Student: The target is Immunity protein 30 from Virgibacillus, with the sequence MEQKIIADVYRLGLLIHFFTVEEVIHWVDHYIEKNDVKDIPFAFFDLSLTKDRGRAIELLSQISHGYKGALSIQILLGLVYHNWNDANAKSIINEVHQLASLMNTDLLLSGTLMALVDQYEEALKGYGNPRICEHVRKEYEREAIEEIKDVLAHYETDAMLWVNAEDSMR

The starting minibinder is DKGFEKLADIVFEFLKRATDEEFKEVLLQVLAILWIGKKNPQEDKNVVLDNILELLEDALSKNPPDSPESKDIKTLIEAVKEIKK

Computed backbone of the complex, before any changes:
Amino acid sequence: MEQKIIADVYRLGLLIHFFTVEEVIHWVDHYIEKNDVKDIPFAFFDLSLTKDRGRAIELLSQISHGYKGALSIQILLGLVYHNWNDANAKSIINEVHQLASLMNTDLLLSGTLMALVDQYEEALKGYGNPRICEHVRKEYEREAIEEIKDVLAHYETDAMLWVNAEDSMR
Amino acid sequence: DKGFEKLADIVFEFLKRATDEEFKEVLLQVLAILWIGKKNPQEDKNVVLDNILELLEDALSKNPPDSPESKDIKTLIEAVKEIKK
């Protein structure tokens, strides 16, 4: 996987709090260990030597310079699906909302995800029915979650590009 | 640690304007030594700084005395000496 794409996945992942700065530093440290000093972009040392999230995002933007493709967003959508935990569904759905707001290349998908997030929020309120019994409200909530997961599942193959790269190349 | 960050910042400013490839390699080697020092915090920081000084003094001897590179190397040497105090 091209370095500029890896950097854009990390940049977007930091923006939505899917990744930590420490995970990004681990990636660049591994790269520094495996390559000759002359082949290491200056930004990698800068990134490894900073702990500031905002600075890390700036440096990742430099490393990913010129990348405008959809693959980085698609990888993150798939990673959210791959790591899905129903116990943390509200937090994970917020990550989906943030990713949808960052999309520049697929406005239909962005709009679809935003609408599904809105549907989830309405399901939490029982679709405005104050007399709803709790097990029915929970079923509506589960159904809304499954609709989001059904969309994200299309991107699991893209996530596997990332997961397999971590084991062999990163 | 704050000294290493200050030194790294100076090196990055010099990298932004450096044109000589051998000088860029020297600056990269300084960054690599700082990186090793930061990743091994149990190491004596003065050993790390002494390794940088040795590299910089060698580089200074290989550059023309009036060159922009020699001026930048001297600036880095003085910065390292201040951090050692």
């Amino acid at each position: 996987m091209e370095q500029k794409i890896i950097a854009d996945v990390y940049r977007l992942g930091l923006l939505i709090h899917f990744f930590t700065v420490e995970e990004v530093i681990h990636w660049v440290d591994h790269y520094i260990e495996k390559n000759d000093v002359k082949d290491i972009p200056f930004a990698f040392f800068d990134l490894s030597l900073t702990k500031d999230r905002g600075r890390a995002i700036e440096l990742l933007s430099q490393i990913s310079h010129g990348y405008k493709g959809a693959l980085s967003i698609q990888i993150l959508l798939g990673l959210v699906y791959h790591n899905w935990n129903d116990a943390n569904a509200k937090s994970i759905i917020n990550e989906v909302h943030q990713l949808a707001s960052l999309m520049n290349t697929d406005l239909l998908l962005s709009g679809t995800l935003m609408a599904l997030v809105d549907q989830y929020e309405e399901a939490l309120k029982g679709y405005g029915n104050p007399r709803i019994c709790e097990h029915v409200r929970k079923e509506y909530e589960r159904e809304a979650i499954e609709e989001i997961k059904d969309v994200l599942a299309h991107y699991e193959t893209d996530a596997m590009l990332w997961v397999n790269a971590e084991d062999s190349m990163r | 640690d704050k000294g290493f960050e200050k030194l790294a910042d100076i090196v990055f400013e010099f990298l932004k304007r450096a044109t000589d490839e051998e000088f860029k390699e020297v600056l990269l080697q300084v960054l690599a030594i700082l990186w090793i020092g930061k990743k091994n915090p149990q190491e004596d920081k003065n050993v790390v700084l002494d390794n940088i000084l040795e590299l910089l003094e060698d580089a200074l001897s290989k550059n023309p005395p009036d060159s922009p590179e020699s001026k930048d190397i001297k600036t880095l040497i003085e910065a390292v000496k201040e951090i050692k105090k």

Tutor: All structures and binding effects discussed here are computed predictions, not measurements.

Student: Is Trp35→Phe expected to increase the binder's affinity for the target?

Tutor: No; a large decrease is expected. Trp35, in the binder's second helix, hydrogen-bonds to the target's Asp29 and Ser48 and lies against Ile32, Glu33 and Phe45. With phenylalanine, no reliable complex is predicted. Its smaller ring lacks a hydrogen-bond donor, which may explain the loss.

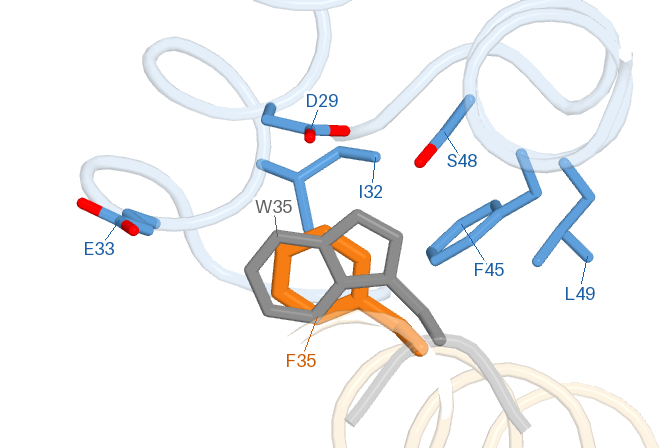
Trp35→Phe near the target's Asp29, Phe45 and Ser48, with the old side chain gray, the new one orange and target residues blue. Throughout, dashed lines are the polar contacts of just the one model drawn; the text follows the consensus of the predictions, so the two can differ.

Student: Does Leu28→Val make this a better binder?

Tutor: No, a worse one is predicted. Leu28, also in the second helix, touches the target's Val37, Phe42 and Phe45. Valine leaves the binding mode uncertain, perhaps because it is too short to reach them.

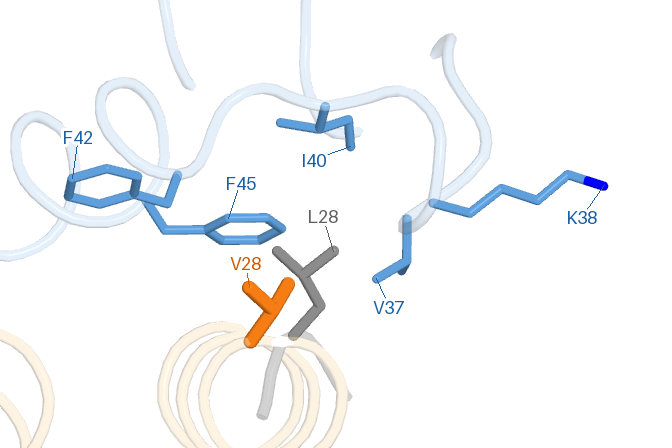
Leu28→Val with the target's Val37, Phe42 and Phe45.

Student: How would you describe the impact of Leu34→Met on binding?

Tutor: Negative, most likely. Leu34, in the same helix, only grazes the target's Leu49, yet methionine gives no dependable model of the complex. So marginal a contact does not explain the result.

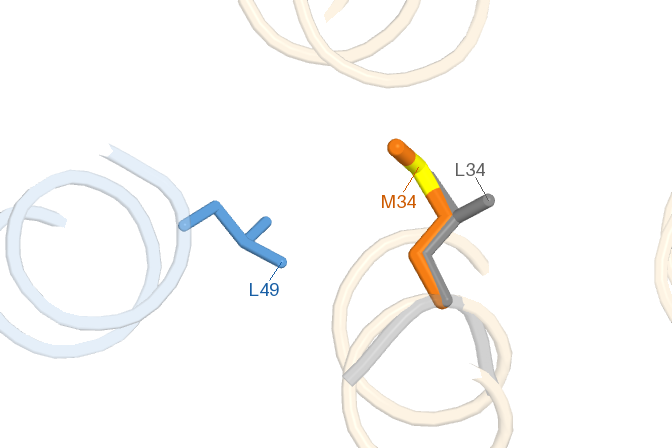
Leu34→Met with the target's Leu49.

Student: Does the Phe12→Tyr variant represent an improvement in binding?

Tutor: No, a predicted regression. Phe12 reaches from the binder's first helix to the target's Phe45 and Asp46. With tyrosine the binder cannot be placed reliably; the added hydroxyl may be hard to accommodate there.

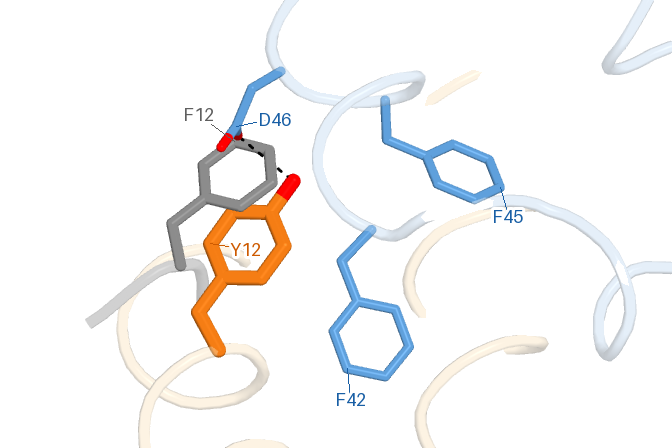
Phe12→Tyr with the target's Phe42, Phe45 and Asp46.

Student: Is Leu31→Arg expected to increase affinity?

Tutor: No; a sharp decrease is expected. Leu31, in the second helix, rests on the target's Phe45. Arginine yields no convincing complex, plausibly because a long, charged side chain suits this hydrophobic spot poorly.

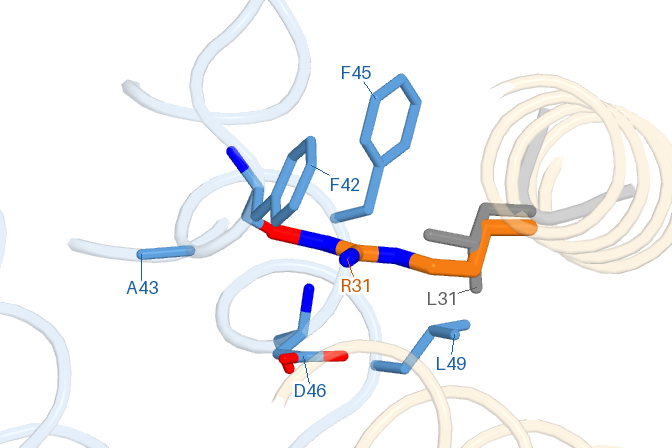
Leu31→Arg with the target's Phe42, Phe45 and Asp46.

Student: Does Leu28→Gln make this a better binder?

Tutor: Yes, it is predicted to. Glutamine gives up leucine's contacts with the target's Phe42 and Phe45, but still touches Val37 and hydrogen-bonds to the backbone of Val37 and of Ile40, a loop residue. The binder's Ala32 also gains contact with Val37. The amide probably helps by pairing with backbone groups that leucine cannot satisfy. This variant becomes the parent sequence.

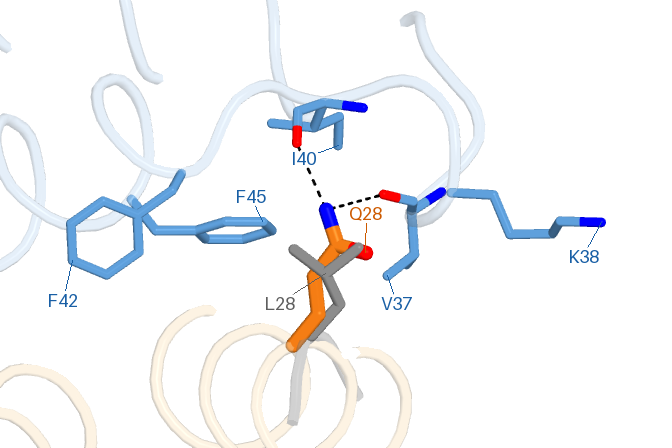
Leu28→Gln with the target's Val37, Ile40, Phe42 and Phe45.

Student: What impact does Phe12→Leu have on binding?

Tutor: A negative one, most likely. In the new parent sequence, Phe12 touches the target's Phe42, Phe45 and Asp46. Leucine keeps only Asp46, suggesting that it takes a ring to reach the aromatic residues.

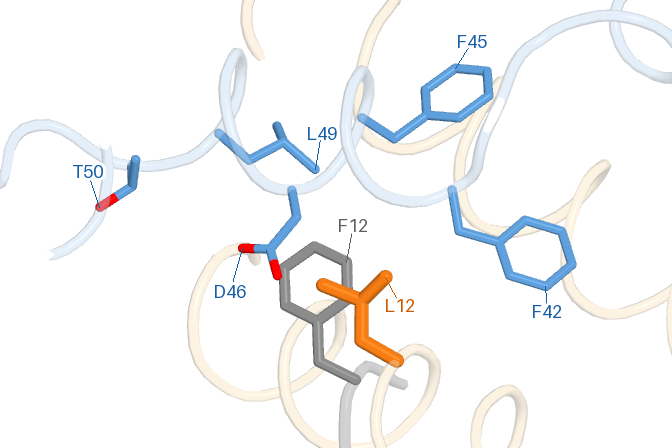
Phe12→Leu with the target's Phe42, Phe45 and Asp46.

Student: Is the Leu31→Phe variant an improvement?

Tutor: No, a severe regression is predicted. Leu31 now sits against both Phe42 and Phe45 of the target, and phenylalanine leaves no trustworthy bound arrangement. Being hydrophobic seems insufficient here; shape probably matters too.

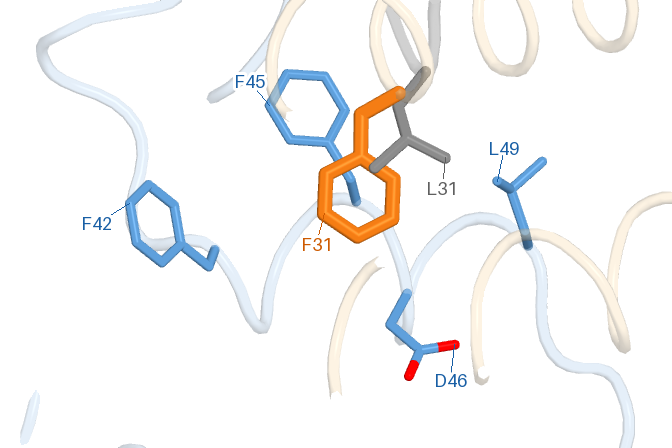
Leu31→Phe with the target's Phe42 and Phe45.

Student: Should we expect Trp35→Tyr to raise affinity?

Tutor: No; a large drop is expected. Tryptophan's hydrogen bonds to the target's Asp29 and Ser48 give way to an unresolved binding mode. Tyrosine can donate a hydrogen bond, but presumably from the wrong place, and its ring covers less surface.

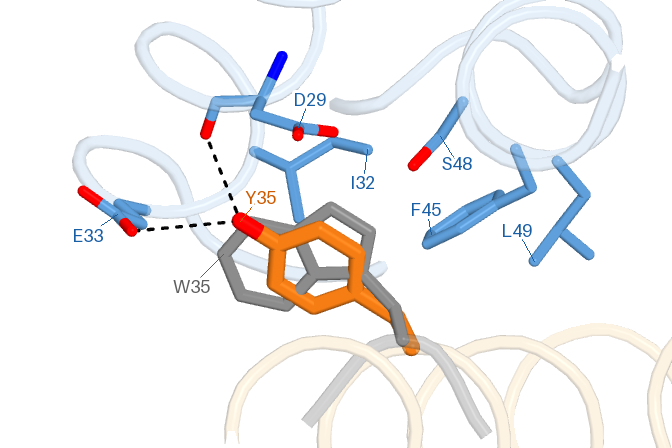
Trp35→Tyr with the target's Asp29, Ile32, Phe45 and Ser48.

Student: Does Lys39→Ala make the binder better?

Tutor: No, much worse, according to the prediction. Lys39, in the second helix, lies against the target's Asp29, and formed a salt bridge with it in the starting design. Alanine gives no reliable complex, probably because it offers that acidic residue neither reach nor positive charge.

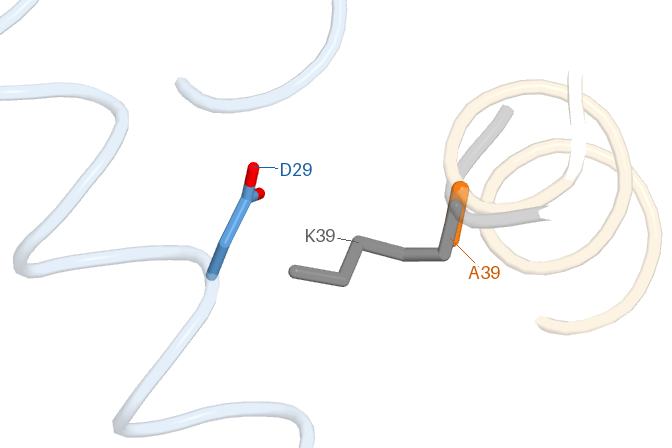
Lys39→Ala with the target's Asp29.

Student: How would you describe the impact of Leu31→Tyr?

Tutor: Negative, most likely. Tyrosine keeps leucine's contacts with the target's Phe42 and Phe45 and adds a hydrogen bond to Asp46. The binder's Trp35 gains contact with the target's Ser48 and Leu49, and its Lys39 bonds to the Ser48 backbone. However, the binder's Phe12 loses Asp46, and its Gln28 loses both the packing and the hydrogen bond with Val37. The ring seems to shift the interface at a net cost.

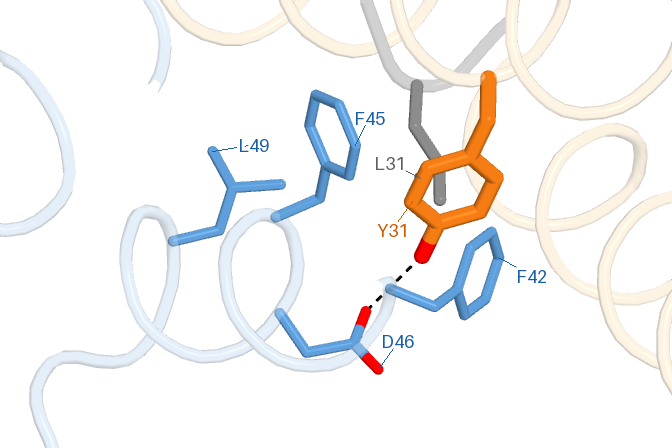
Leu31→Tyr with the target's Phe42, Phe45 and Asp46.

Student: Does the Trp35→Arg variant improve binding?

Tutor: No, it is a large predicted regression, with no dependable placement on the target. Arginine could in principle pair with the target's Asp29 or Glu33, but it probably cannot replace tryptophan's broad, rigid ring against Ile32 and Phe45.

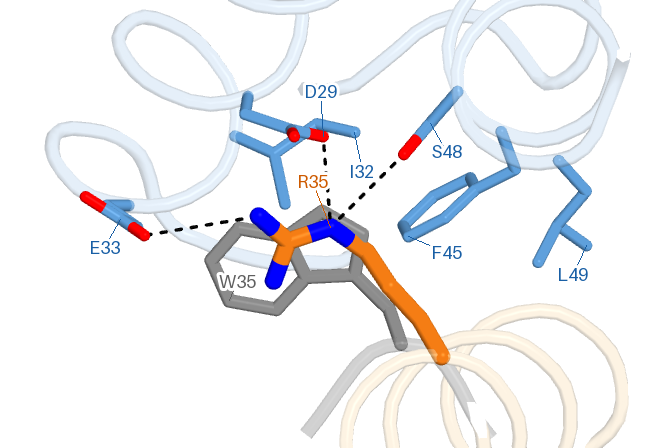
Trp35→Arg with the target's Asp29, Ile32, Glu33 and Phe45.

Student: Is Leu31→Ile expected to increase affinity?

Tutor: No; a decrease is expected. Isoleucine keeps the target's Phe45 but trades Phe42 for Leu49. It is the same size as leucine, so the position of its branch probably makes the difference.

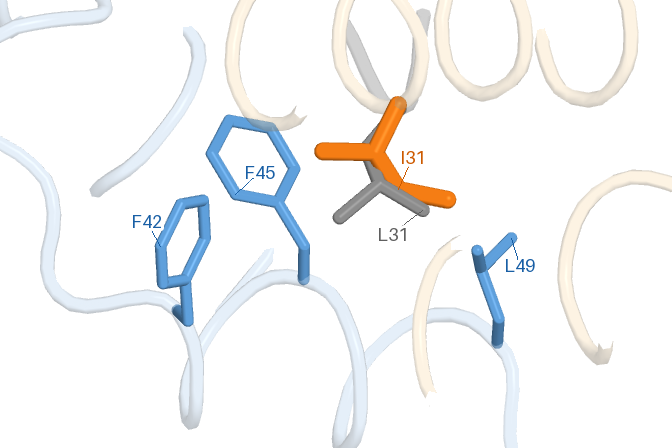
Leu31→Ile with the target's Phe42, Phe45 and Leu49.

Student: Does Gln28→Met make this a better binder?

Tutor: No, a worse one is predicted. Methionine touches the target's Phe42 and Phe45, much as leucine did, but forfeits the backbone hydrogen bonds to Val37 and Ile40. The binder's Asp9 also comes close to the target's like-charged Asp46. This supports the idea that position 28 gains more from hydrogen bonding than from hydrophobic contact.

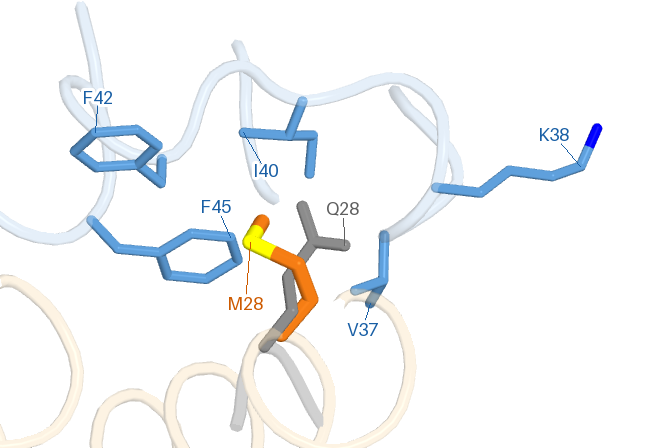
Gln28→Met with the target's Val37, Ile40, Phe42 and Phe45.

Student: What is the impact of Ala32→Phe on binding?

Tutor: Positive, most likely. Ala32, in the second helix, touches the target's Val37 and Phe45. Phenylalanine keeps both and extends to the target's Ile32, apparently filling hydrophobic space that a methyl group leaves open. The substitution joins Gln28 in the parent sequence.

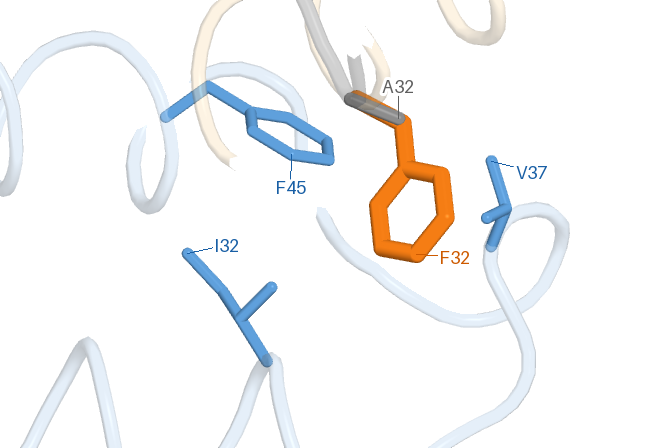
Ala32→Phe with the target's Ile32, Val37 and Phe45.

Student: Does the Lys39→Arg variant represent an improvement?

Tutor: No; predicted binding is about the same. Lysine forms a salt bridge with the target's Asp29 in this parent sequence. Arginine keeps it, leans against that residue and adds a bridge to Glu33, without evident benefit. Either long, positive side chain seems to serve, and lysine stays.

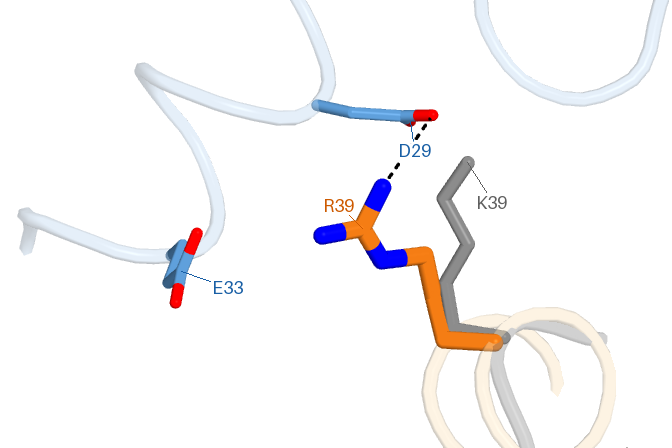
Lys39→Arg with the target's Asp29 and Glu33.

Student: Is Phe12→Ala expected to raise affinity?

Tutor: No; a steep decrease is expected. Removing the ring that meets the target's Phe45 and Asp46 leaves the complex poorly defined. Alanine presumably leaves an even larger gap than leucine does.

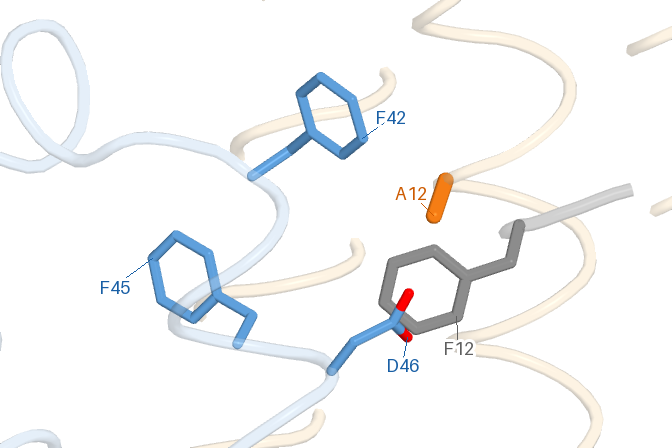
Phe12→Ala with the target's Phe42, Phe45 and Asp46.

Student: Does Leu15→Ser make this a better binder?

Tutor: Yes, the prediction says it does, and serine is carried forward. Position 15, in the first helix, touches the target's Phe42 both before and after. The gains lie elsewhere: the binder's Leu27 meets Phe42, its Glu25 meets the target's Lys38, and its Gln28 hydrogen-bonds to the backbone of that lysine. The smaller side chain may let the second helix settle closer to the target.

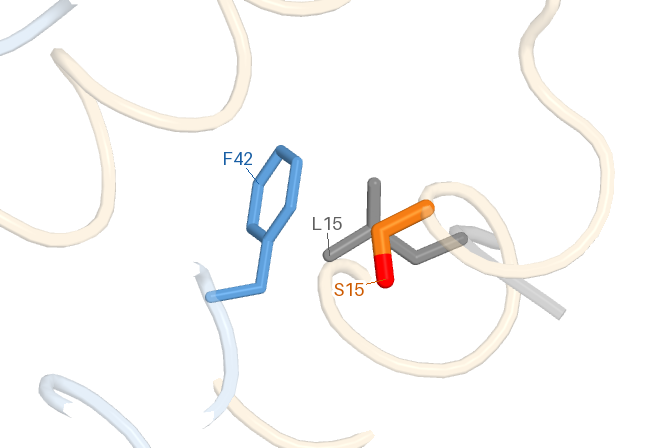
Leu15→Ser with the target's Phe42.

Student: Which design is best overall?

Tutor: The one combining Leu28→Gln, Ala32→Phe and Leu15→Ser. It is predicted to bind far better than the starting design, with a confidently modelled interface.

Its sequence is DKGFEKLADIVFEFSKRATDEEFKEVLQQVLFILWIGKKNPQEDKNVVLDNILELLEDALSKNPPDSPESKDIKTLIEAVKEIKK

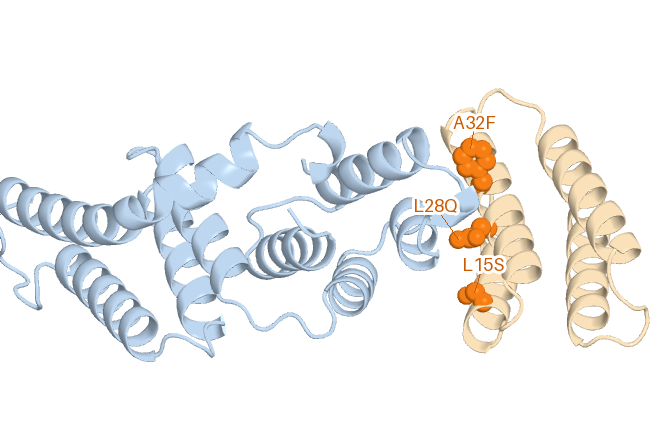
The whole final complex, with the target pale blue, the binder pale orange and the side chains that differ from the start as orange spheres.

Student: So what does this target want from a binder?

Tutor: The predictions favor a helix that covers the target's hydrophobic patch of Ile32, Val37, Phe42 and Phe45 while satisfying the polar groups around it. On the binder's second helix, that means tryptophan at 35 for both packing and hydrogen bonds, leucine at 31, and phenylalanine at 32. Glutamine at 28 pairs with the target's backbone from Val37 to Ile40, and lysine or arginine at 39 faces the target's Asp29. On the first helix, they favor phenylalanine at 12 and a small serine at 15.

They disfavor replacing the binder's Trp35 even with another aromatic residue, shrinking or hydroxylating Phe12, trimming Lys39 to alanine, and putting a hydrophobic side chain at 28 or methionine at 34. At 31, aromatic, charged and differently branched replacements all fare worse in the predictions, even when they add a hydrogen bond.